Biochemist: The target is a glycosyltransferase family 2 protein from Klebsiella.

Target sequence: MCKVSVIVPVYNVEKYLPECIDSLLKQTFEDVEFIFVNDGSTDLSSNILEKYKELDQRIIIINKTNGGVVTTRPIGLKSATGQYIMFLDSDDTLPPNAIETMYSLANSNNCERLC

Starting minibinder: QPPLLRIVETPAEAPGRRPTYQALIPLDPDAPAVFQIDSPAVRRVLEISLDYRAYRQNREAIDRILARALEDPEIEVEELREEFEAVIERVRSQ

Predicted starting complex, target first:
């Protein structure tokens, strides 16, 4: 069981996927799992995912037939074991301290209100 | 239990990074959700009393607020708070 589950839908994103995965592996927050849901990609996306899975045990790959993001996110959620979930698009990247920053705020003792 | 809304602003972390937003959503209804908005000029991190079920039910409204804040880094913090409070109020009335 981990603190954060990052769910990434993947469909024909071979051009962007390496940068997305690299940004996740560089996160300063370590108690995290990365769930990639491959929505029936026909490009090199699947090969890229398998290559990265060999490098990092936190990567989880789920393969499904194509159905679009509306079908992909629930599958990732069902696999998630984290206290929190985060969705990330496979053509996006995450700054190195993003998960740590958000998780720390969610668990801080919050005696002040900004509004 | 009143909603908890906290906004923290910091300088943008990386020049040239594509603007985006992220959401950290709790499965425990007692824990707060966190939204991070990374615009070219500023990062805003918001803490909101909202769980995954409420988020999913109101996702379109939340996404519109986040997208607008991403496109307009000059939007006032108070205006952003008011828009989220409207969503929170709708959730609590359900």
């Amino acid at each position: 069981m981990c603190k954060v589950s990052v769910i990434v839908p993947v469909y024909n994103v071979e051009k962007y996927l390496p940068e997305c995965i690299d940004s996740l592996l560089k996160q300063t927050f370590e108690d995290v799992e990365f769930i990639f849901v491959n929505d029936g990609s026909t490009d090199l996306s699947s090969n890229i995912l398998e290559k990265y899975k060999e490098l990092d045990q936190r990567i989880i790959i789920i393969n499904k037939t194509n159905g679009g993001v509306v079908t992909t996110r629930p599958i990732g959620l069902k696999s998630a074991t984290g206290q929190y979930i985060m969705f990330l698009d496979s053509d996006d990247t995450l700054p190195p301290n993003a998960i740590e920053t958000m998780y720390s705020l969610a668990n801080s003792n919050n005696c002040e209100r900004l509004c | 239990q009143p909603p908890l809304l906290r906004i923290v602003e910091t300088p943008a972390e990386a020049p040239g990074r594509r603007p985006t937003y992220q959401a950290l959503i709790p499965l425990d209804p007692d824990a707060p959700a966190v939204f991070q908005i990374d615009s070219p000029a500023v990062r805003r991190v918001l803490e909101i009393s909202l769980d995954y079920r409420a988020y999913r039910q109101n996702r379109e409204a939340i996404d519109r607020i986040l997208a607008r804040a991403l496109e307009d880094p000059e939007i006032e913090v108070e205006e952003l708070r008011e828009e989220f409070e409207a969503v929170i109020e709708r959730v609590r009335s359900q």

Structural biologist: Every structure and every effect of a swap here is computed, not measured.

Biochemist: Take binder swaps Val8Ile, Pro15Glu and Gln36Met. Strand residue Gln36 rests on the target's Met102; the others make no steady contact. Does affinity rise or fall?

Structural biologist: It is predicted to rise greatly, and this becomes the parent sequence. Ile8 reaches the target's Leu105, Met36 covers its Pro95, Ala98 and Met102, and Glu15 stays free. Added nonpolar contact probably helps, though the swaps share the credit.

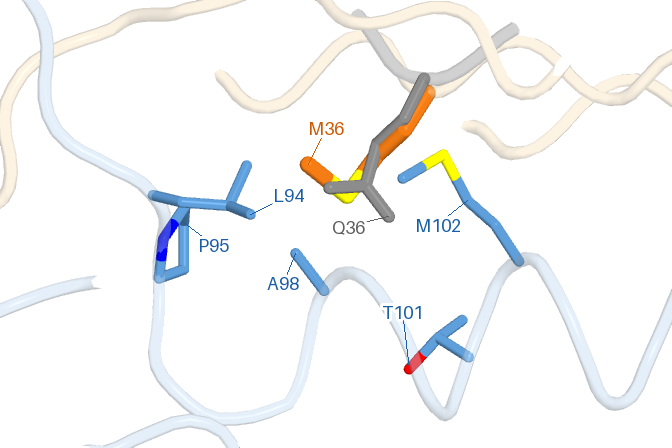
Gln36Met by the target's Pro95, Ala98 and Met102, with the old side chain gray, the new orange and target residues blue. Only one of the repeated predictions is pictured each time, with dashes for its possible hydrogen bonds; only those that persist from model to model count as bonds in the text.

Biochemist: Next come Ala23Val, Val34Ala and Asp38Asn. Val34 meets the target's Met102 and Ala106, Ala23 grazes its Ile85 and Met86, and Asp38 its Pro95. Weaker or stronger?

Structural biologist: Much weaker, by prediction, with no reliable placement. Trimming Val34 may leave a hydrophobic gap.

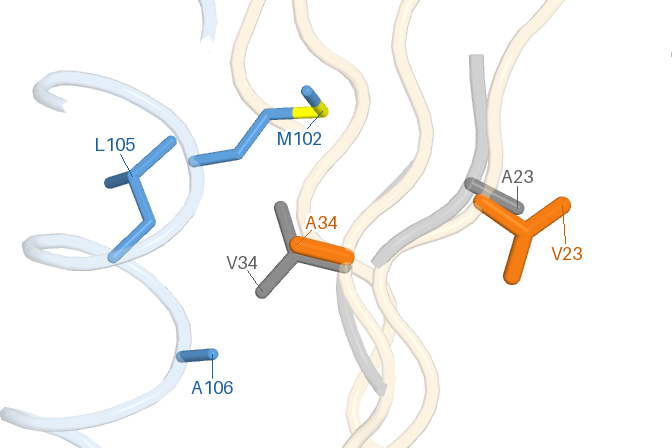
Val34Ala and Ala23Val with the target's Met102, Leu105 and Ala106.

Biochemist: Are Ala23Trp, Ile25Trp and Pro32Trp worth pursuing? Ala23 makes only glancing contact, Ile25 pairs backbones with the target's Ile85, and Pro32 touches its Ala106.

Structural biologist: No, predicted binding is worse. Trp25 keeps the pairing and reaches the target's Phe87, but the other tryptophans hardly engage, and binder Arg6 loses its contacts. The bulk may disturb the fit.

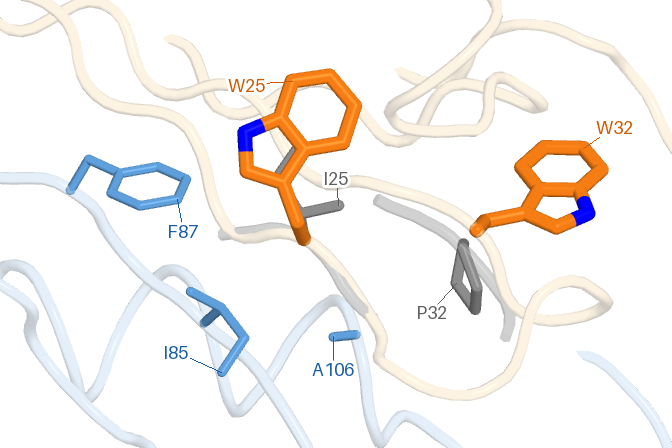
Ile25Trp and Pro32Trp with the target's Ile85, Phe87 and Ala106.

Biochemist: Arg59, in a binder helix, lies near the like-charged Arg73 of the target. What does Arg59Pro do to affinity?

Structural biologist: It lowers predicted affinity sharply. Pro59 touches the target's Phe87 and the binder shifts. Proline probably distorts the helix, outweighing any relief from repulsion.

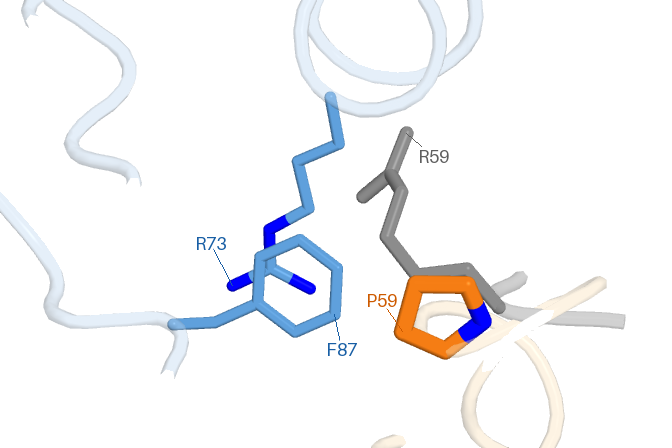
Arg59Pro with the target's Arg73 and Phe87, the old binder overlaid on the new pose.

Biochemist: How do Arg18Phe, Ala23Gly and Val45Leu affect complex formation? Loop residue Arg18 bonds to the target's Asp91 and Asp92, Ala23 skims its Ile85, and Val45 contacts its Leu105.

Structural biologist: It is predicted to be strongly disfavoured, and no dependable pose emerges. Phenylalanine cannot form a salt bridge and glycine may loosen the strand, but the causes are entangled.

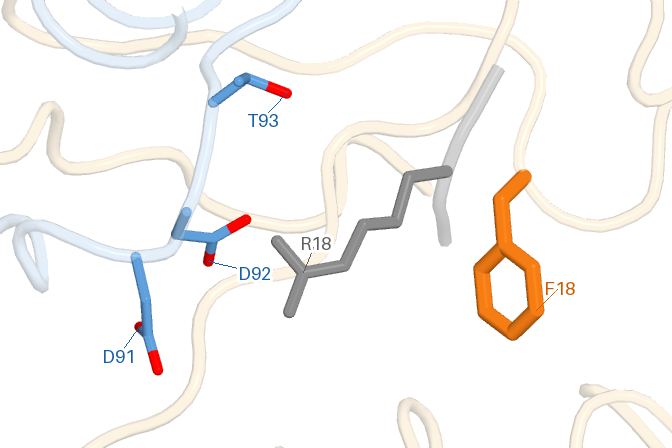
Arg18Phe overlaid on the parent pose, by the target's Asp91 and Asp92.

Biochemist: Do Glu13Arg, Thr20Val and Pro32Asp gain or lose affinity? The old residues respectively hydrogen-bond to the target's Asn97, touch its Pro95 and touch its Ala106.

Structural biologist: They are predicted to lose it. Asp32 forms a salt bridge with the target's Arg113, but Arg13 and Val20 hold nothing steadily. The new charge pair apparently cannot offset losses around the target's Pro95 and Asn97.

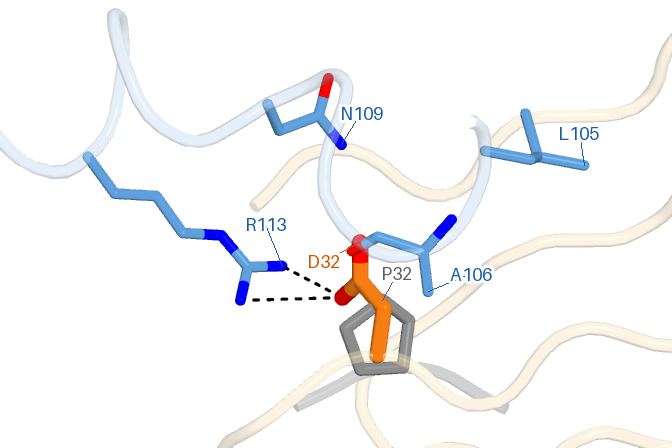
Pro32Asp with the target's Ala106 and Arg113.

Biochemist: Now Pro32Ser, Asp38Glu and Glu47Phe. Pro32 sits on the target's Ala106, Asp38 brushes its Pro95, and strand residue Glu47 lies against its Leu105. Weaker or stronger?

Structural biologist: Stronger, as modelled, so this is the new parent sequence. Phe47 covers the target's Thr101 and Met102, while Ser32 and Glu38 make only faint contact. A ring plausibly suits that nonpolar helix face better than a carboxylate, though Glu47Phe isn't isolated.

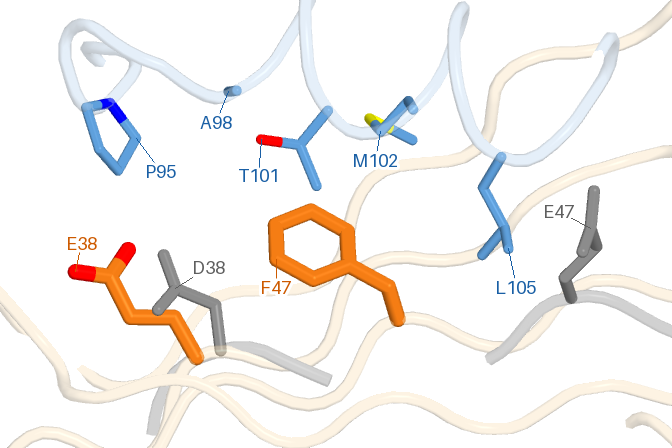
Glu47Phe and Asp38Glu with the target's Pro95, Thr101 and Met102, the old binder overlaid on the new pose.

Biochemist: Is a mutant with Arg17Tyr, Ala23Asp and Glu38Leu worth pursuing? Loop residue Arg17 hydrogen-bonds to the target's Thr93 and leans on its Pro95; the others scarcely touch it.

Structural biologist: No, it is expected to bind far worse, and its position is uncertain. Losing Arg17's bonds or putting charge near the target's Ile85 and Met86 could each be responsible.

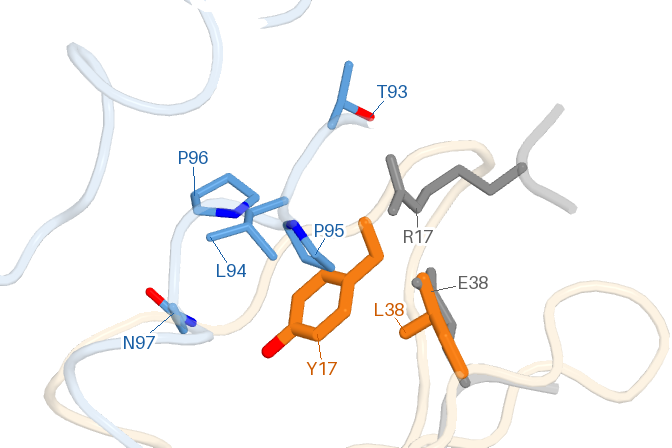
Arg17Tyr and Glu38Leu overlaid on the parent pose, by the target's Thr93 and Pro95.

Biochemist: What do Arg17Glu, Ile25Val and Leu27Phe do to affinity? Arg17 holds the target's Thr93, while Ile25 and Leu27 pair backbones with its Ile85 and Gln83.

Structural biologist: They lower it greatly in the prediction. Both pairings survive, and Phe27 adds the target's Leu77, Ala80 and Tyr84. Glu17 loses its hold, however, perhaps repelled by the nearby target aspartates.

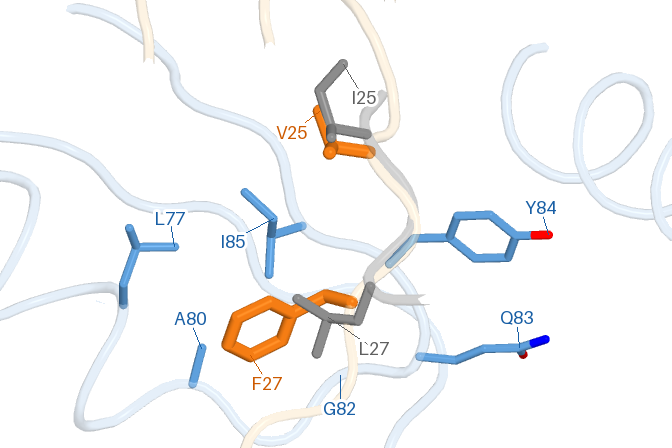
Leu27Phe and Ile25Val with the target's Leu77, Ala80, Tyr84 and Ile85.

Biochemist: Predict complex formation with Ala23Val, Leu24Arg and Leu27Ile. Leu24 nestles among the target's Val4, Tyr84, Met86 and Met102, Ala23 lies at the margin, and Leu27 pairs with its Gln83.

Structural biologist: It is predicted to be heavily disfavoured, with no trustworthy arrangement. Burying arginine in that hydrophobic pocket is my main suspect.

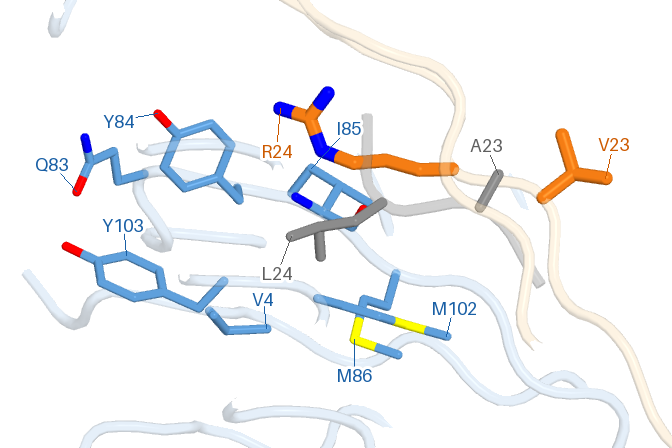
Leu24Arg and Ala23Val with the target's Val4, Tyr84, Met86 and Met102.

Biochemist: Do Ile8Leu, Pro26Val and Leu27Phe gain or lose affinity? The old side chains meet the target's Leu105, Tyr84 and Ile85, respectively.

Structural biologist: A large loss is predicted, without a clear pose. All remain nonpolar, so shape may matter, including proline's restraint on the backbone.

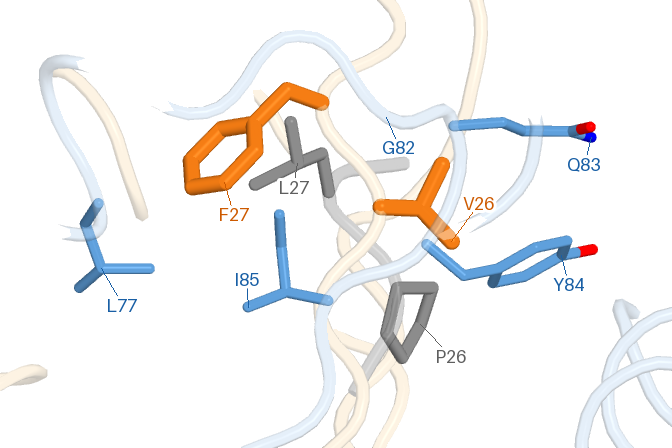
Leu27Phe and Pro26Val with the target's Gln83, Tyr84 and Ile85.

Biochemist: Consider Arg6Gln, Arg17Glu and Met36Asp. Arg6 contacts the target's Leu105 and Asn109, Arg17 its Thr93 and Pro95, and Met36 its Pro95, Ala98 and Met102. Weaker or stronger?

Structural biologist: Far weaker, in the prediction, and the binder cannot be placed with confidence. Aspartate probably suits that nonpolar patch poorly, though both arginines go too.

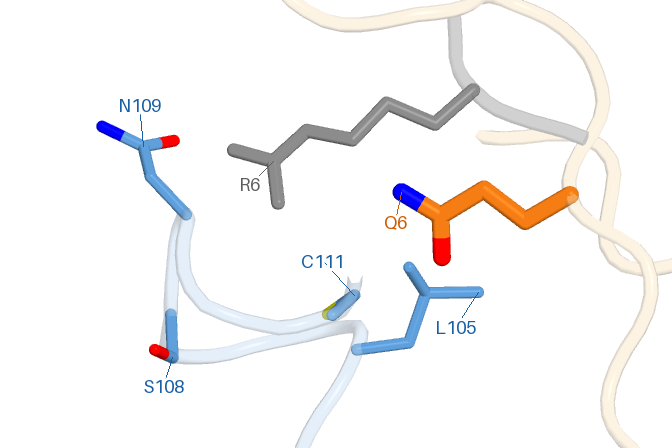
Arg6Gln overlaid on the parent pose, by the target's Leu105 and Asn109.

Biochemist: Is Leu24Gln alone worth pursuing? Leu24 fills the target's pocket of Val4, Tyr84, Met86 and Met102.

Structural biologist: No, modelled binding is far worse. Gln24 hydrogen-bonds to the target's backbone at Met102 and Tyr103 but loses its Val4. Those bonds probably don't repay burying a polar amide, which also fits the Leu24Arg result.

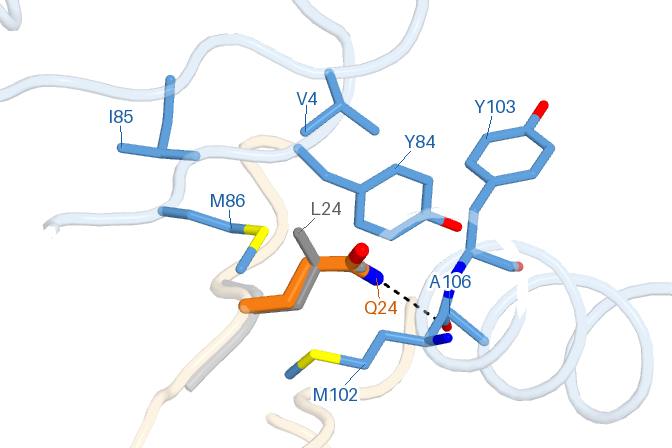
Leu24Gln with the target's Val4, Tyr84, Met86, Met102 and Tyr103.

Biochemist: What about affinity with Arg17Trp, Arg18Lys and Val34Tyr? The arginines bond to the target's Thr93, Asp91 and Asp92, and Val34 meets its Met102, Leu105 and Ala106.

Structural biologist: Predicted affinity drops steeply. Neither new loop residue keeps steady contact. Tyr34 hydrogen-bonds to the target's Ala106 and Asn109 but leaves its Met102 and Leu105, and the binder shifts. The ring may be too large there.

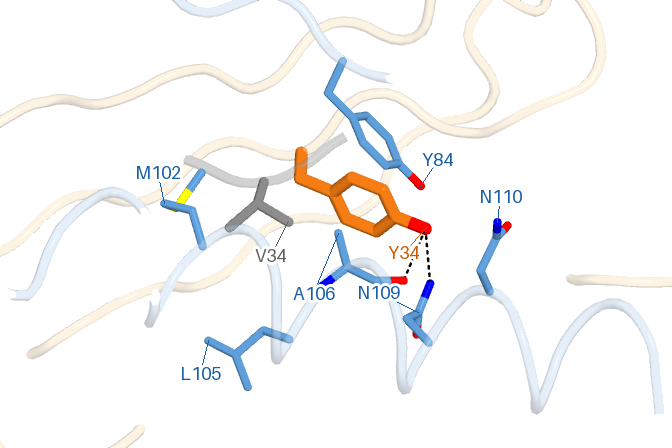
Val34Tyr with the target's Met102, Leu105, Ala106 and Asn109.

Biochemist: How does complex formation respond to Arg18Gln, Ile25Leu and Phe47Tyr? Arg18 forms salt bridges with the target's Asp91 and Asp92, Ile25 pairs with its Ile85, and Phe47 covers its Thr101 and Met102.

Structural biologist: It is predicted to be about unaffected, so the parent sequence stays. Leu25 and Tyr47 preserve the old contacts. Gln18 drops both salt bridges, suggesting they are dispensable and don't alone explain the earlier losses.

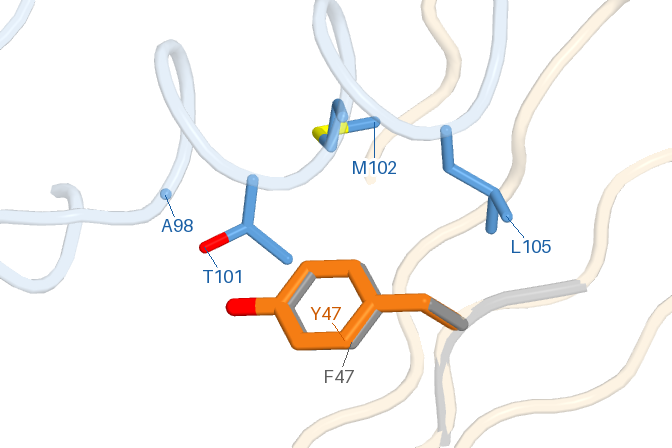
Phe47Tyr with the target's Thr101 and Met102.

Biochemist: Do Arg6Met, Glu9Arg and Glu38Tyr gain or lose affinity? Arg6 touches the target's Leu105 and hydrogen-bonds to its Asn109, Glu9 is free, and Glu38 grazes its Pro95.

Structural biologist: A loss is predicted. Met6 keeps the target's Leu105 but not the hydrogen bond, and the other two hold nothing. Binder Ile8 also slips off that leucine, which may contribute.

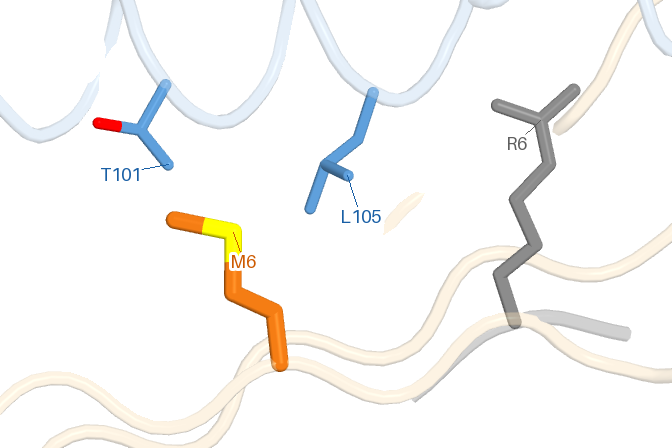
Arg6Met with the target's Thr101 and Leu105, the old binder overlaid on the new pose.

Biochemist: Strand residue Ser49 lies against the target's Leu105. Weaker or stronger with Ser49Val?

Structural biologist: Stronger, by prediction, and it becomes the parent sequence. Val49 meets the same leucine, and binder Phe47 now reaches it too. Valine favours strands and probably covers that nonpolar side chain better than serine.

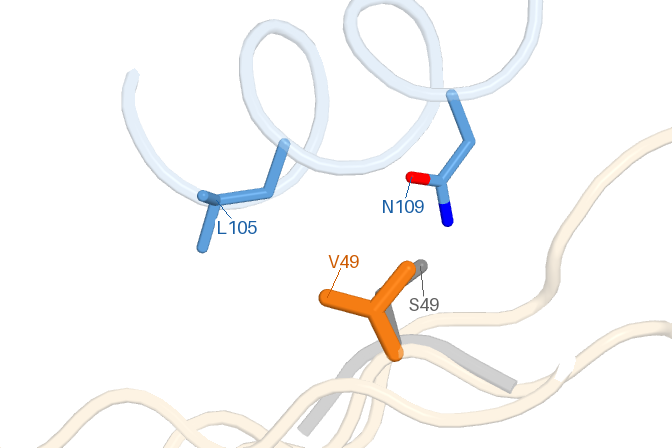
Ser49Val with the target's Leu105 and Asn109.

Biochemist: Are Pro26Met, Val34Phe and Met36Arg worth pursuing? Pro26 rests on the target's Tyr84, while Val34 and Met36 flank its Met102.

Structural biologist: No, predicted binding is much worse, with no settled pose. Crowding at binder position 34 and charge at 36 are both plausible causes.

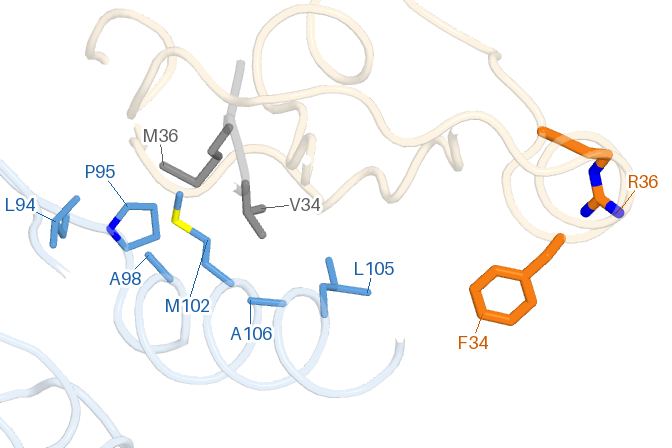
Val34Phe and Met36Arg overlaid on the parent pose, by the target's Ala98, Met102 and Ala106.

Biochemist: What do Ala31Phe, Met36Glu and Val49Gly do to affinity? Ala31 brushes the target's Tyr84, Met36 covers its Ala98 and Met102, and Val49 its Leu105.

Structural biologist: They lower predicted affinity substantially. Phe31 finds the target's Asn110, but Glu36 keeps only its Met102 and Gly49 loses contact. Reduced nonpolar coverage is the likely cost.

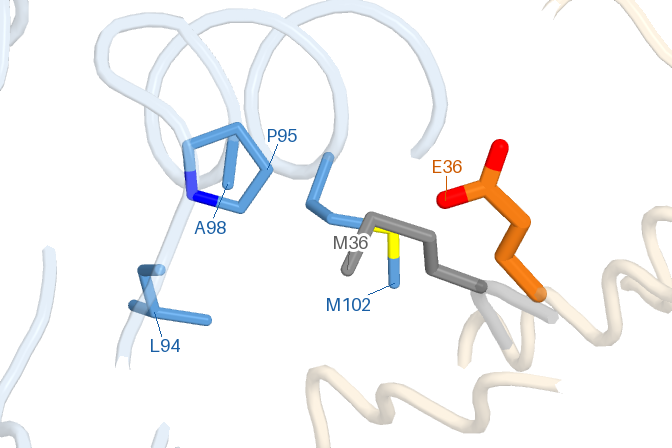
Met36Glu with the target's Ala98 and Met102.

Biochemist: Which design is best overall?

Structural biologist: The one carrying Val8Ile, Pro15Glu, Pro32Ser, Gln36Met, Asp38Glu, Glu47Phe and Ser49Val. It is predicted to bind far better than the start, with a confidently modelled interface.

Final sequence: QPPLLRIIETPAEAEGRRPTYQALIPLDPDASAVFMIESPAVRRVLFIVLDYRAYRQNREAIDRILARALEDPEIEVEELREEFEAVIERVRSQ

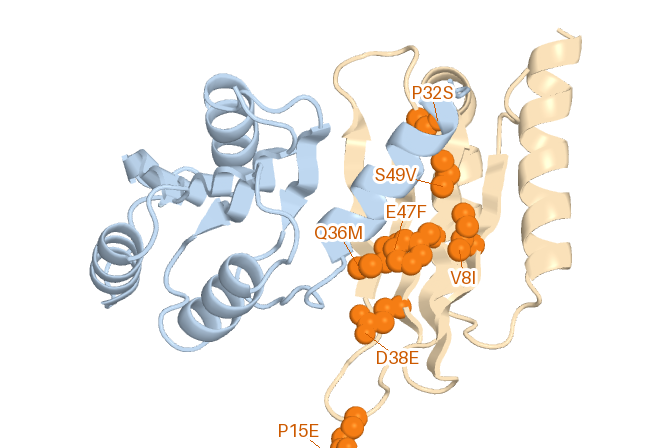
The final complex, target pale blue and binder pale orange, with side chains that differ from the start as orange spheres.

Biochemist: What does this target want from a binder?

Structural biologist: The predictions favor backbone pairing from binder positions 25 and 27 to the target's Ile85 and Gln83, with Leu24 in the neighbouring hydrophobic pocket and Pro26 against the target's Tyr84. They favor nonpolar cover on the target helix from Ala98 to Ala106: binder Ile8, a compact Val34, Met36, phenylalanine or tyrosine at 47, and Val49. At the edges, binder Arg6 and Arg17 appear worth keeping for their hydrogen bonds, while Arg18 seems replaceable by glutamine.

They disfavor polar residues at binder position 24, proline at 59, charge at 36, and shrinking or enlarging Val34. Every mutant replacing Ala23 also fares worse, though its light contacts don't explain why. Only Leu24Gln, Arg59Pro and Ser49Val appear alone, so the other preferences are less certain.